User: The target is Exported protein-related, possibly just one domain of it.

Target sequence: MISAKPVKISSNLIRFFSTNKEKILIVFHSRSGNTKKIAQEIQNKFKKEFETDLEEIKTEKRYSKLGIIFAAGKDAMTKKLTNIAPPQKDVSQYSTVVVGTPIWAWTITPAVRTYLESQKKKFKKTAFFCTFGSSGDQGTFQEMKKILNLDPISTLPITRKELRNKSYEQKMEKFIEKIKLNLEKK

Starting minibinder: SLLEEILELIAELASRQSEDAAKFFREIQQEITENDDVDYQDAFNRGQAFAKNHGLSSIFLVVFGILLFLYDADDDFDEEDFEEIARFLRAALQ

The two are predicted to dock like this:
């Protein structure tokens, strides 16, 4: 019995596809909101097809920029940790975890380092993004890879210049597509 | 403005260290303002080498780091950061 209604079959197919078992967690640290903005845009692009959750890593104390500058001068930012609020999302429930960090003194933030060190055994697949001035992205991604002992599916470095002039969209689309293609391939 | 005060304090502190330090700061500032693609990590490393070669204090590196971070402008500087930086620079000049 074929329906007589002109049904929006494509919208039903989109809803069916978006109930895919693959779950994505986007976890990030942000101070001024730039990394948060990018995390939210990434979530919006995935949630059309996948169950996608967002978690901000919360710190107990405000980070001082002067303190970060002192640490950079003493080469003390490597392996720095801090107290973070307990994670609210269970990493083990997600097939892919996308990790976002601002770059401070040319490396990941202490909050992101603490999160990765505490959750690393629960990761399955991963991808990275960062927001930064003009340098430190490559070293940051290598440090994240080393902590997790996982090759990321894709990486997305976004400069402050690209944020201001909104020229990152093509890079983000490629980042999203590479992750989607990986999730479709077994 | 507080940012203008910070930049003035940085220039004074560099000059107080030596004429060579003041010249180094000016040359880096000129490089930054004339180029879109400055590698700030490399610039910081050059400041570390300069300080070592000239026997300059750790205060030089902190002041230079503040200058670079202001220009490598992560808009992640809030008002409390500027106030803290200004307090530090005023104290260092005293």
């Amino acid at each position: 019995m074929i329906s007589a209604k002109p049904v929006k079959i494509s919208s039903n197919l989109i809803r069916f596809f978006s109930t895919n078992k693959e779950k994505i967690l986007i976890v990030f640290h942000s101070r001024s909101g730039n990394t948060k903005k990018i995390a939210q845009e990434i979530q919006n692009k995935f949630k059309k097809e996948f169950e996608t959750d967002l978690e901000e890593i919360k710190t107990e104390k405000r980070y001082s920029k002067l303190g970060i500058i002192f640490a950079a001068g003493k080469d003390a930012m490597t392996k720095k940790l801090t107290n973070i609020a307990p994670p609210q999302k269970d990493v083990s429930q997600y097939s892919t975890v996308v990790v976002g960090t601002p770059i401070w003194a040319w490396t990941i933030t202490p909050a992101v380092r603490t999160y990765l060190e505490s959750q690393k055994k629960k990761f399955k697949k991963t991808a990275f993004f960062c927001t930064f001035g003009s340098s430190g992205d490559q070293g940051t991604f290598q440090e994240m890879k080393k902590i997790l002992n996982l090759d990321p599916i894709s990486t997305l470095p976004i400069t402050r210049k690209e944020l201001r002039n909104k020229s990152y969209e093509q890079k983000m689309e490629k980042f999203i597509e590479k992750i989607k293609l990986n999730l479709e391939k077994k | 403005s507080l940012l203008e005060e910070i930049l003035e304090l940085i220039a004074e502190l560099a000059s107080r260290q030596s004429e060579d330090a003041a010249k180094f700061f000016r040359e880096i500032q000129q490089e930054i303002t004339e180029n879109d693609d400055v590698d700030y990590q490399d610039a910081f490393n050059r400041g570390q080498a300069f300080a070592k070669n000239h026997g300059l204090s750790s205060i030089f590196l902190v002041v230079f780091g503040i200058l670079l971070f202001l220009y490598d402008a992560d808009d992640d500087f809030d008002e409390e950061d500027f106030e803290e930086i200004a307090r530090f620079l005023r104290a260092a000049l005293q």

All structures and effects discussed here are predictions, and none rests on a binding measurement.

What does p.Phe69Arg do to the binder?

Advisor: Phe69, in binder helix 4, packs against the target's Ile68, Ile69 and Trp106. Computed binding goes down sharply, and no reliable complex emerges. A charged side chain probably suits this hydrophobic patch poorly.

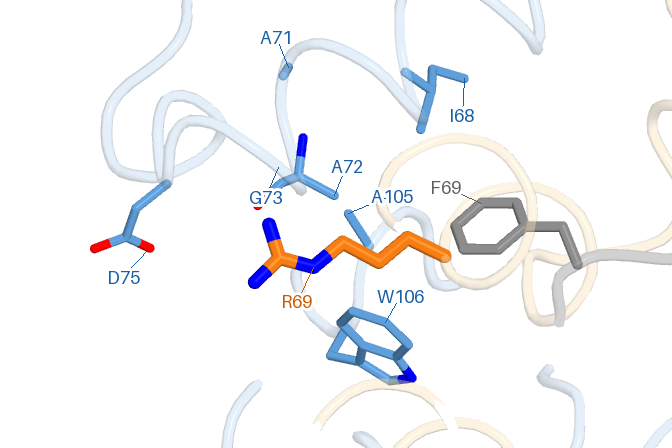
p.Phe69Arg overlaid on the earlier pose near target Ile68 and Trp106, with the old side chain gray, the new one orange and target residues blue. Dashes in these pictures mark polar contacts in a single prediction; the text goes by what most predictions agree on, which may be fewer bonds.

User: What about p.Glu80Arg, in helix 5?

Advisor: Glu80 lies against target Arg62 and forms a salt bridge with it. The substitution is predicted to be tolerated, though it is not kept. Arg80 still touches Arg62 despite their like charges, and binder Ile85 gains contact with target Leu66. The salt bridge seems dispensable, perhaps because binder Asp78 and Asp81 also pair with Arg62.

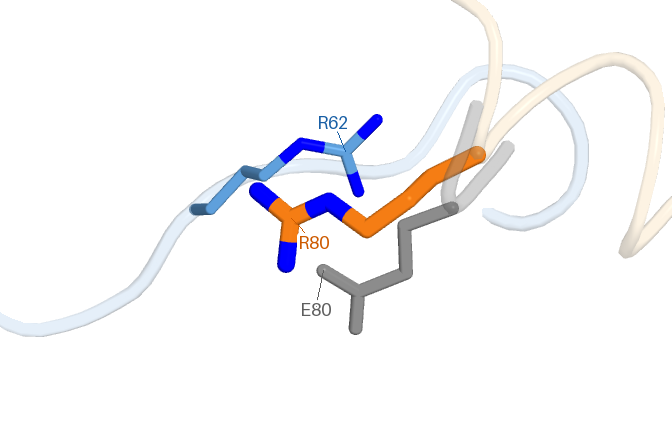
p.Glu80Arg beside target Arg62.

User: And p.Phe88Ile, further along that helix?

Advisor: Phe88 rests on the target's Leu66 and Phe70. Predicted affinity decreases steeply, leaving the binder without a dependable placement. Isoleucine is also hydrophobic, so the ring's reach and flat face probably matter.

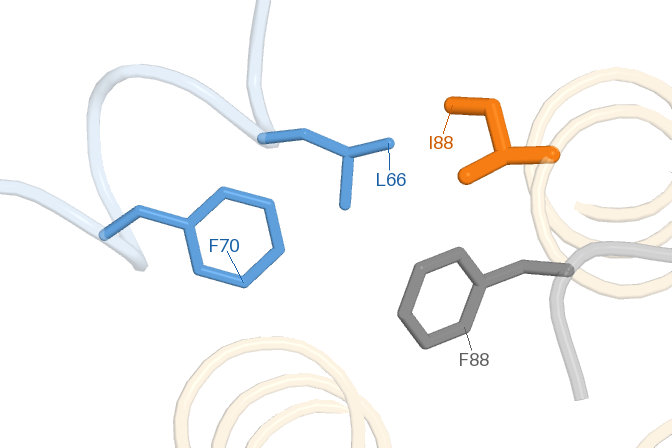
p.Phe88Ile with target Leu66 and Phe70.

User: How does p.Asp72Glu fare?

Advisor: Asp72, at the end of binder helix 4, hydrogen-bonds to the backbone of target Ser134. Predicted binding is improved, and this candidate becomes the working design. Glu72 keeps that bond and adds packing on target Gly133, while binder Leu61 now meets target Gly73. The extra methylene likely lets the acid fit more closely against this loop.

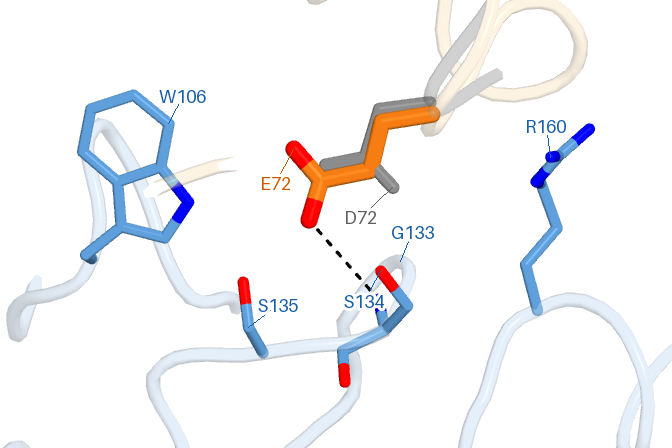
p.Asp72Glu near target Gly133 and Ser134.

User: What happens with p.Glu84Asn?

Advisor: Glu84, in binder helix 5, hydrogen-bonds to target Ser64 and leans on Leu66. The substitution is predicted to be severely damaging, with no convincing bound arrangement. Shorter, uncharged asparagine may be unable to serve both partners.

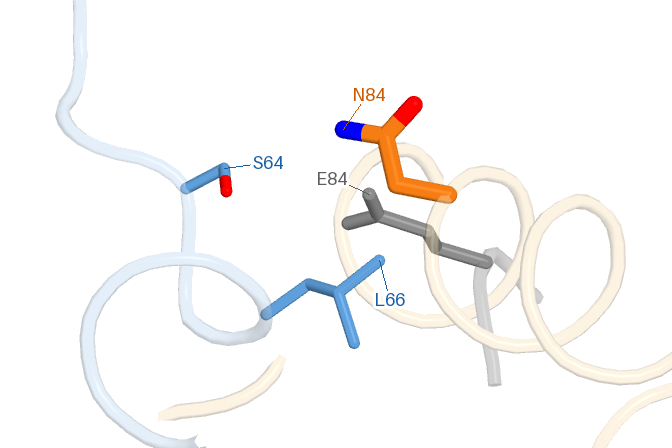
p.Glu84Asn with target Ser64 and Leu66.

User: Suppose p.Glu72Asp, p.Asp81Tyr and p.Glu84Tyr come together?

Advisor: Glu72 and Glu84 make the contacts just described. Asp81, in helix 5, pairs with target Arg31, packs on Lys65 and hydrogen-bonds to its backbone. Computed binding goes far down, and the pose becomes uncertain. The starting design docks with Asp72, which makes the bulky tyrosines the likelier cause, though neither is isolated.

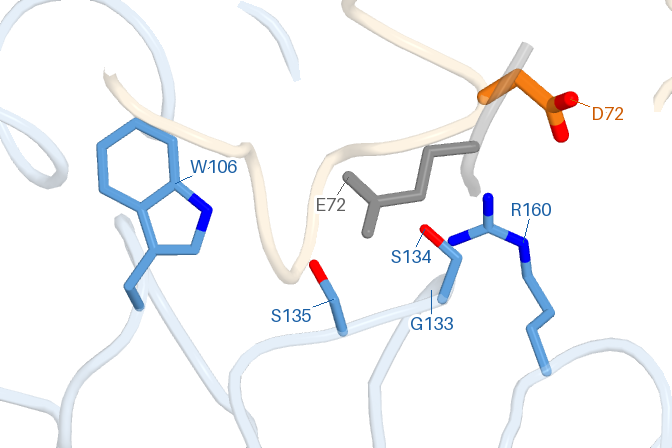
p.Glu72Asp near target Gly133 and Ser134.

User: And p.Asp81Phe by itself?

Advisor: This replaces the acid held between target Arg31 and Lys65. Predicted binding is greatly reduced, and no trustworthy pose remains. A phenyl ring offers neither the charge nor the hydrogen bond, and it may crowd the site.

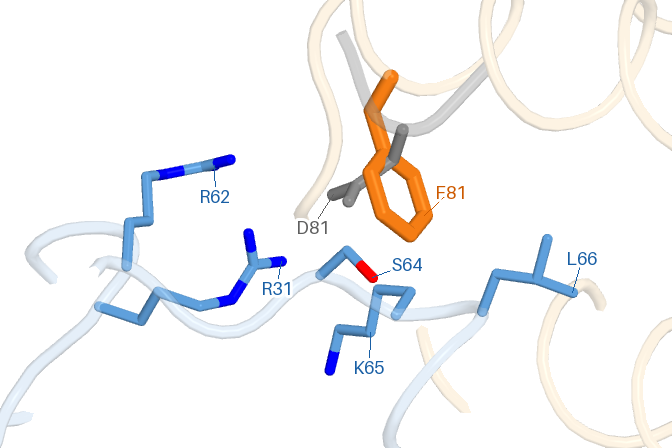
p.Asp81Phe overlaid on the earlier pose near target Arg31 and Lys65.

User: What if p.Asp39Ile and p.Asp76Val accompany p.Asp81Phe?

Advisor: Both additions are in binder loops. Asp39 only grazes target Ser135, whereas Asp76 hydrogen-bonds to Arg31 and Ser32 and pairs with Lys65. Predicted affinity decreases drastically, with no well-defined complex. Since p.Asp81Phe does that alone, the other two cannot be judged, except that they do not rescue it.

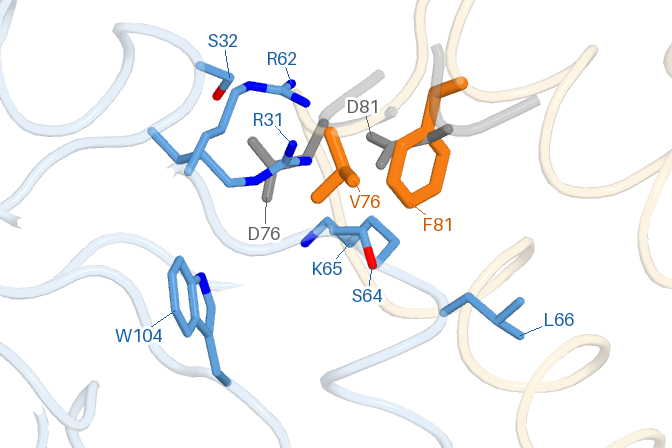
p.Asp76Val and p.Asp81Phe overlaid on the earlier pose near target Arg31, Ser32 and Lys65.

User: How about p.Tyr40His, in helix 3?

Advisor: In the working design, Tyr40 packs on target Ser134. Computed binding goes down. His40 merely brushes the target's Trp106, Ser134 and Ser135. Binder Asp36 and Asp39 gain polar contacts, but Leu61 leaves target Gly73 and Asp78 loses target Arg31. The smaller ring probably covers this surface less well.

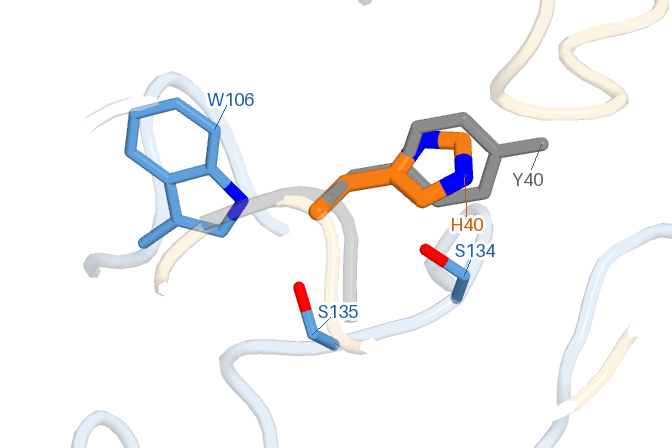
p.Tyr40His with target Trp106, Ser134 and Ser135.

User: What comes of p.Asp39Tyr, p.Asp78Trp and p.Asp81Glu?

Advisor: Asp39 skims target Ser135, the loop residue Asp78 forms salt bridges with target Arg31 and Arg62, and Asp81 engages target Arg31 and Lys65. The set is predicted to be highly damaging, and the binder finds no clear position. Disturbing the acids around Arg31 is a plausible reason, but no single substitution can be blamed.

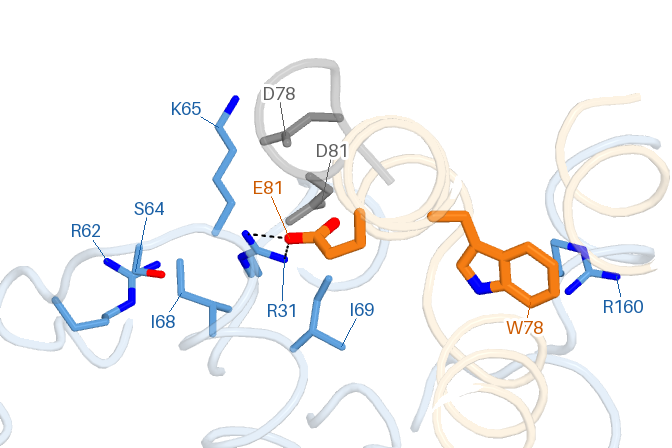
p.Asp81Glu and p.Asp78Trp near target Arg31, Arg62 and Lys65.

User: What does p.Phe69Val do?

Advisor: Phe69 here contacts the target's Ile69, Ala105 and Trp106. Predicted binding is strongly reduced, without a credible complex. Valine is nonpolar but small, so together with the arginine result this suggests a need for a large hydrophobic group.

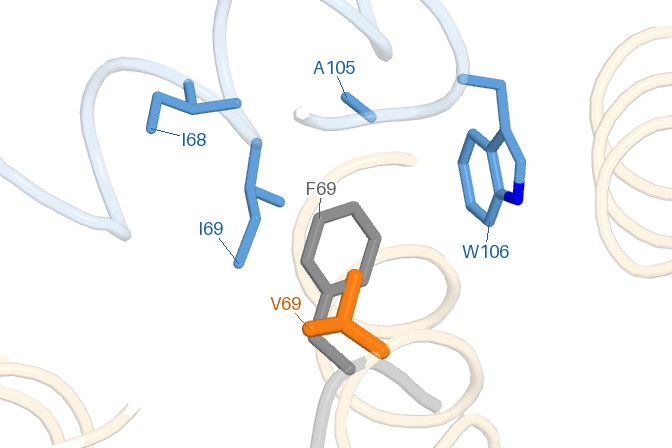
p.Phe69Val among target Ile68, Ile69, Ala105 and Trp106.

User: And p.Ala73Asp, in the loop after helix 4?

Advisor: Binder Ala73 makes only glancing contact with target Arg160. Predicted affinity increases, and the working design takes on Asp73. It forms a salt bridge with Arg160 and packs on target Gly133, so it probably supplies a charge partner where alanine offered little. Binder Tyr40 also gains target Trp106 and Ser135, and Phe69 regains target Ile68, although Asp78 loses target Arg31.

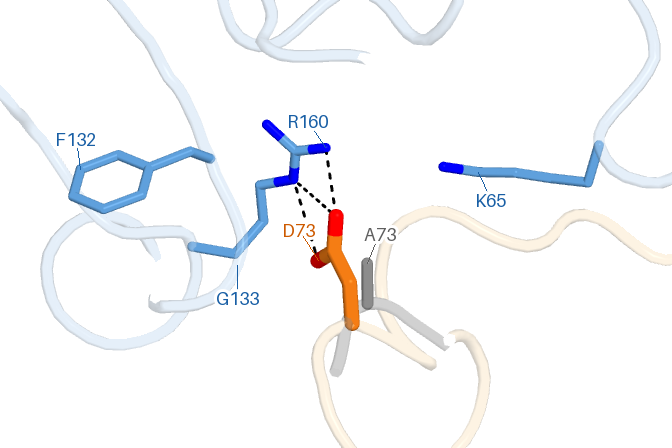
p.Ala73Asp near target Gly133 and Arg160.

User: How do p.Leu61Thr, p.Phe69Asn and p.Asp76Glu do together?

Advisor: Leu61, in helix 4, touches target Gly73, and Phe69 sits in its hydrophobic patch. Asp76 pairs with the target's Arg31, Lys65 and Arg160 and hydrogen-bonds to Ser32. Predicted binding is reduced. Thr61 has no lasting contact, and Asn69 hydrogen-bonds to target Lys65 but keeps only Ile69 from the patch. Glu76 reaches target Asn34, while Arg160 is its only remaining salt bridge. Lost packing may contribute, but the effects are entangled.

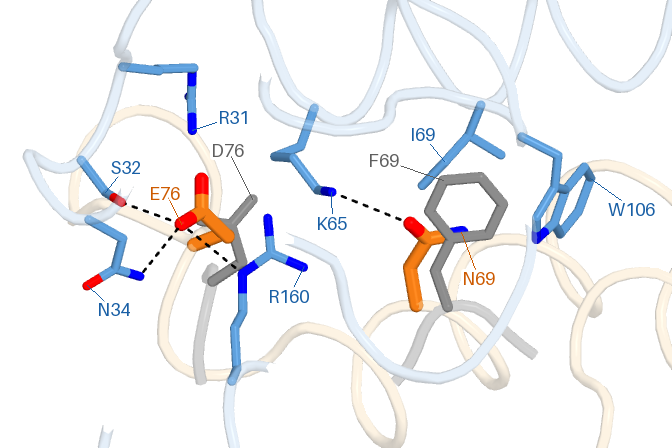
p.Asp76Glu and p.Phe69Asn near target Asn34, Lys65, Ile69 and Arg160.

User: What about p.Phe69Asn alone?

Advisor: Only the ring against target Ile68, Ile69, Ala105 and Trp106 is replaced. Computed binding goes down heavily, and the docking is unreliable. A small polar amide presumably cannot fill the patch. The contacts do not explain why the triple substitution suffers less.

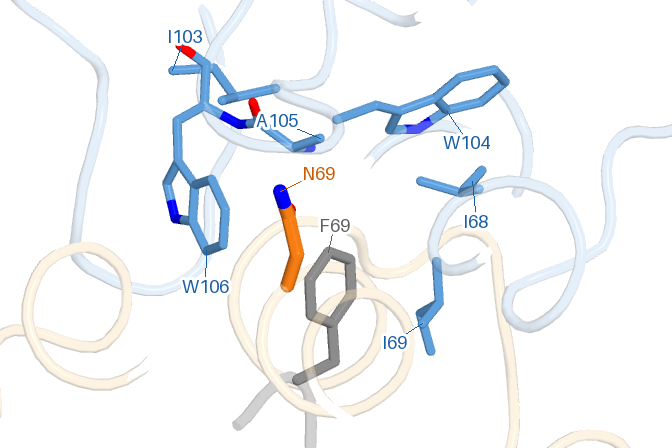
p.Phe69Asn overlaid on the earlier pose near target Ile68, Ile69 and Trp106.

User: And p.Asp76Glu alone?

Advisor: This lengthens the acid that pairs with target Arg31, Lys65 and Arg160. It is predicted to be damaging. Glu76 again gains target Asn34 and gives up the salt bridges to Arg31 and Lys65, though binder Asp73 picks up Lys65. Binder Tyr40 loses target Trp106 and Ser135, and Phe69 loses Ile68. In this setting, the longer side chain may shift the binder off those contacts.

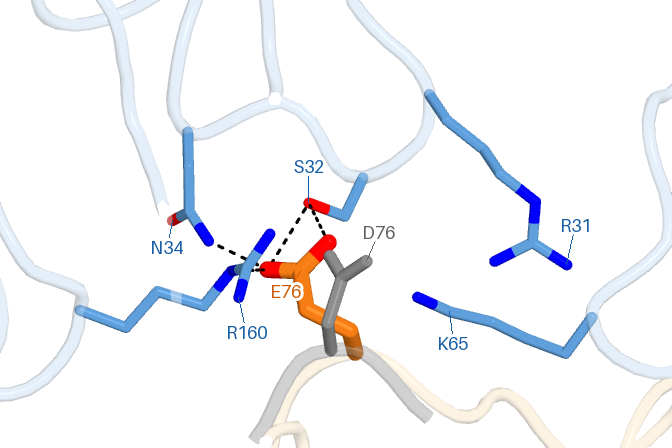
p.Asp76Glu among target Arg31, Ser32, Asn34, Lys65 and Arg160.

User: What if p.Leu61Thr and p.Asp75Glu join p.Asp76Glu?

Advisor: Leu61 touches target Gly73, binder Asp75 pairs with target Arg164, and neighbouring Asp76 has its three salt bridges. The combination is predicted to be advantageous, and it becomes the working design. Thr61 makes no steady contact, Glu75 keeps Arg164, and Glu76 engages target Arg31, Ser32, Asn34 and Arg160.

Elsewhere, binder Val38 bonds to target Ser135, Gln48 switches from target Asp75 to the Gly73 backbone, and Asp78 regains Arg31, while Glu72 loses some contact with Ser134. Tyr40 and Phe69 keep their packing this time, so the accompanying substitutions may help accommodate Glu76. Neither can be credited separately.

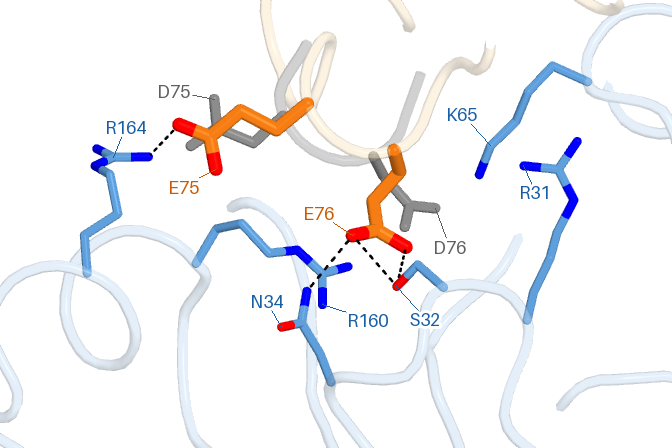
p.Asp76Glu and p.Asp75Glu near target Asn34, Arg160 and Arg164.

User: What is the effect of p.Tyr40His, p.Phe69Asn and p.Ile85Ala?

Advisor: Tyr40 packs on target Trp106 and bonds through its backbone to Ser135. Phe69 fills its patch, and Ile85, in helix 5, touches target Leu66. Predicted affinity decreases by a wide margin. His40 moves to target Ser134, Asn69 contacts Lys65 and Ile69, and Ala85 loses touch with the target. Stripping packing from Trp106 is a likely cause. The first two substitutions are each unfavorable alone in earlier designs, while the share of p.Ile85Ala is unknown.

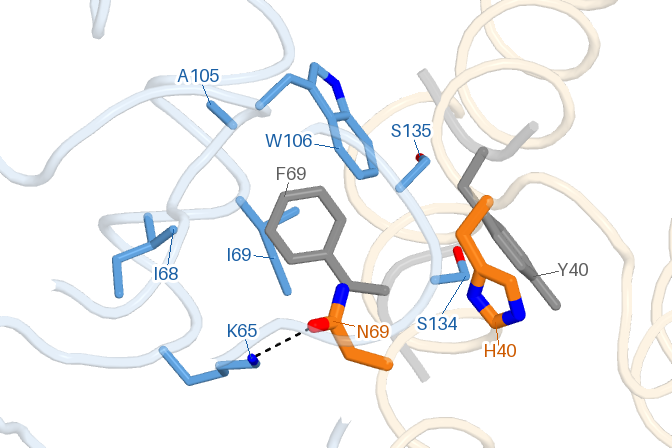
p.Phe69Asn and p.Tyr40His near target Lys65, Trp106 and Ser134.

User: Which design is best overall?

Advisor: It is the one carrying p.Leu61Thr, p.Asp72Glu, p.Ala73Asp, p.Asp75Glu and p.Asp76Glu. Its predicted binding is greatly improved over the start, and its interface is modelled with confidence.

Final sequence: SLLEEILELIAELASRQSEDAAKFFREIQQEITENDDVDYQDAFNRGQAFAKNHGLSSIFTVVFGILLFLYEDDEEFDEEDFEEIARFLRAALQ

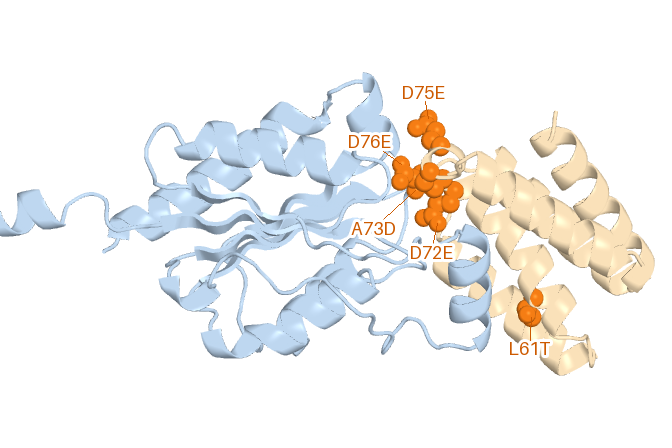
The whole final complex, with the target pale blue, the binder pale orange and side chains that differ from the start as orange spheres.

User: What does this target want from a binder?

Advisor: The predictions favor large aromatic side chains on its hydrophobic surface: binder Phe69 against Ile68, Ile69, Ala105 and Trp106, Phe88 against Leu66 and Phe70, and Tyr40 beside Trp106. Binder Phe44, Val62 and Ile66 add packing, but are never varied.

They also favor acids along the target's basic and polar edge: Glu72 at the Gly133 to Ser135 loop, Asp73 at Arg160, Asp81 at Arg31 and Lys65, and Glu84 at Ser64. Glutamate at binder position 76 is favored only alongside both Thr61 and Glu75, while position 80 tolerates a charge reversal.

The changes they disfavor are small or charged residues at binder position 69, smaller side chains at 40 and 88, a bulky ring at 81, and a short neutral amide at 84.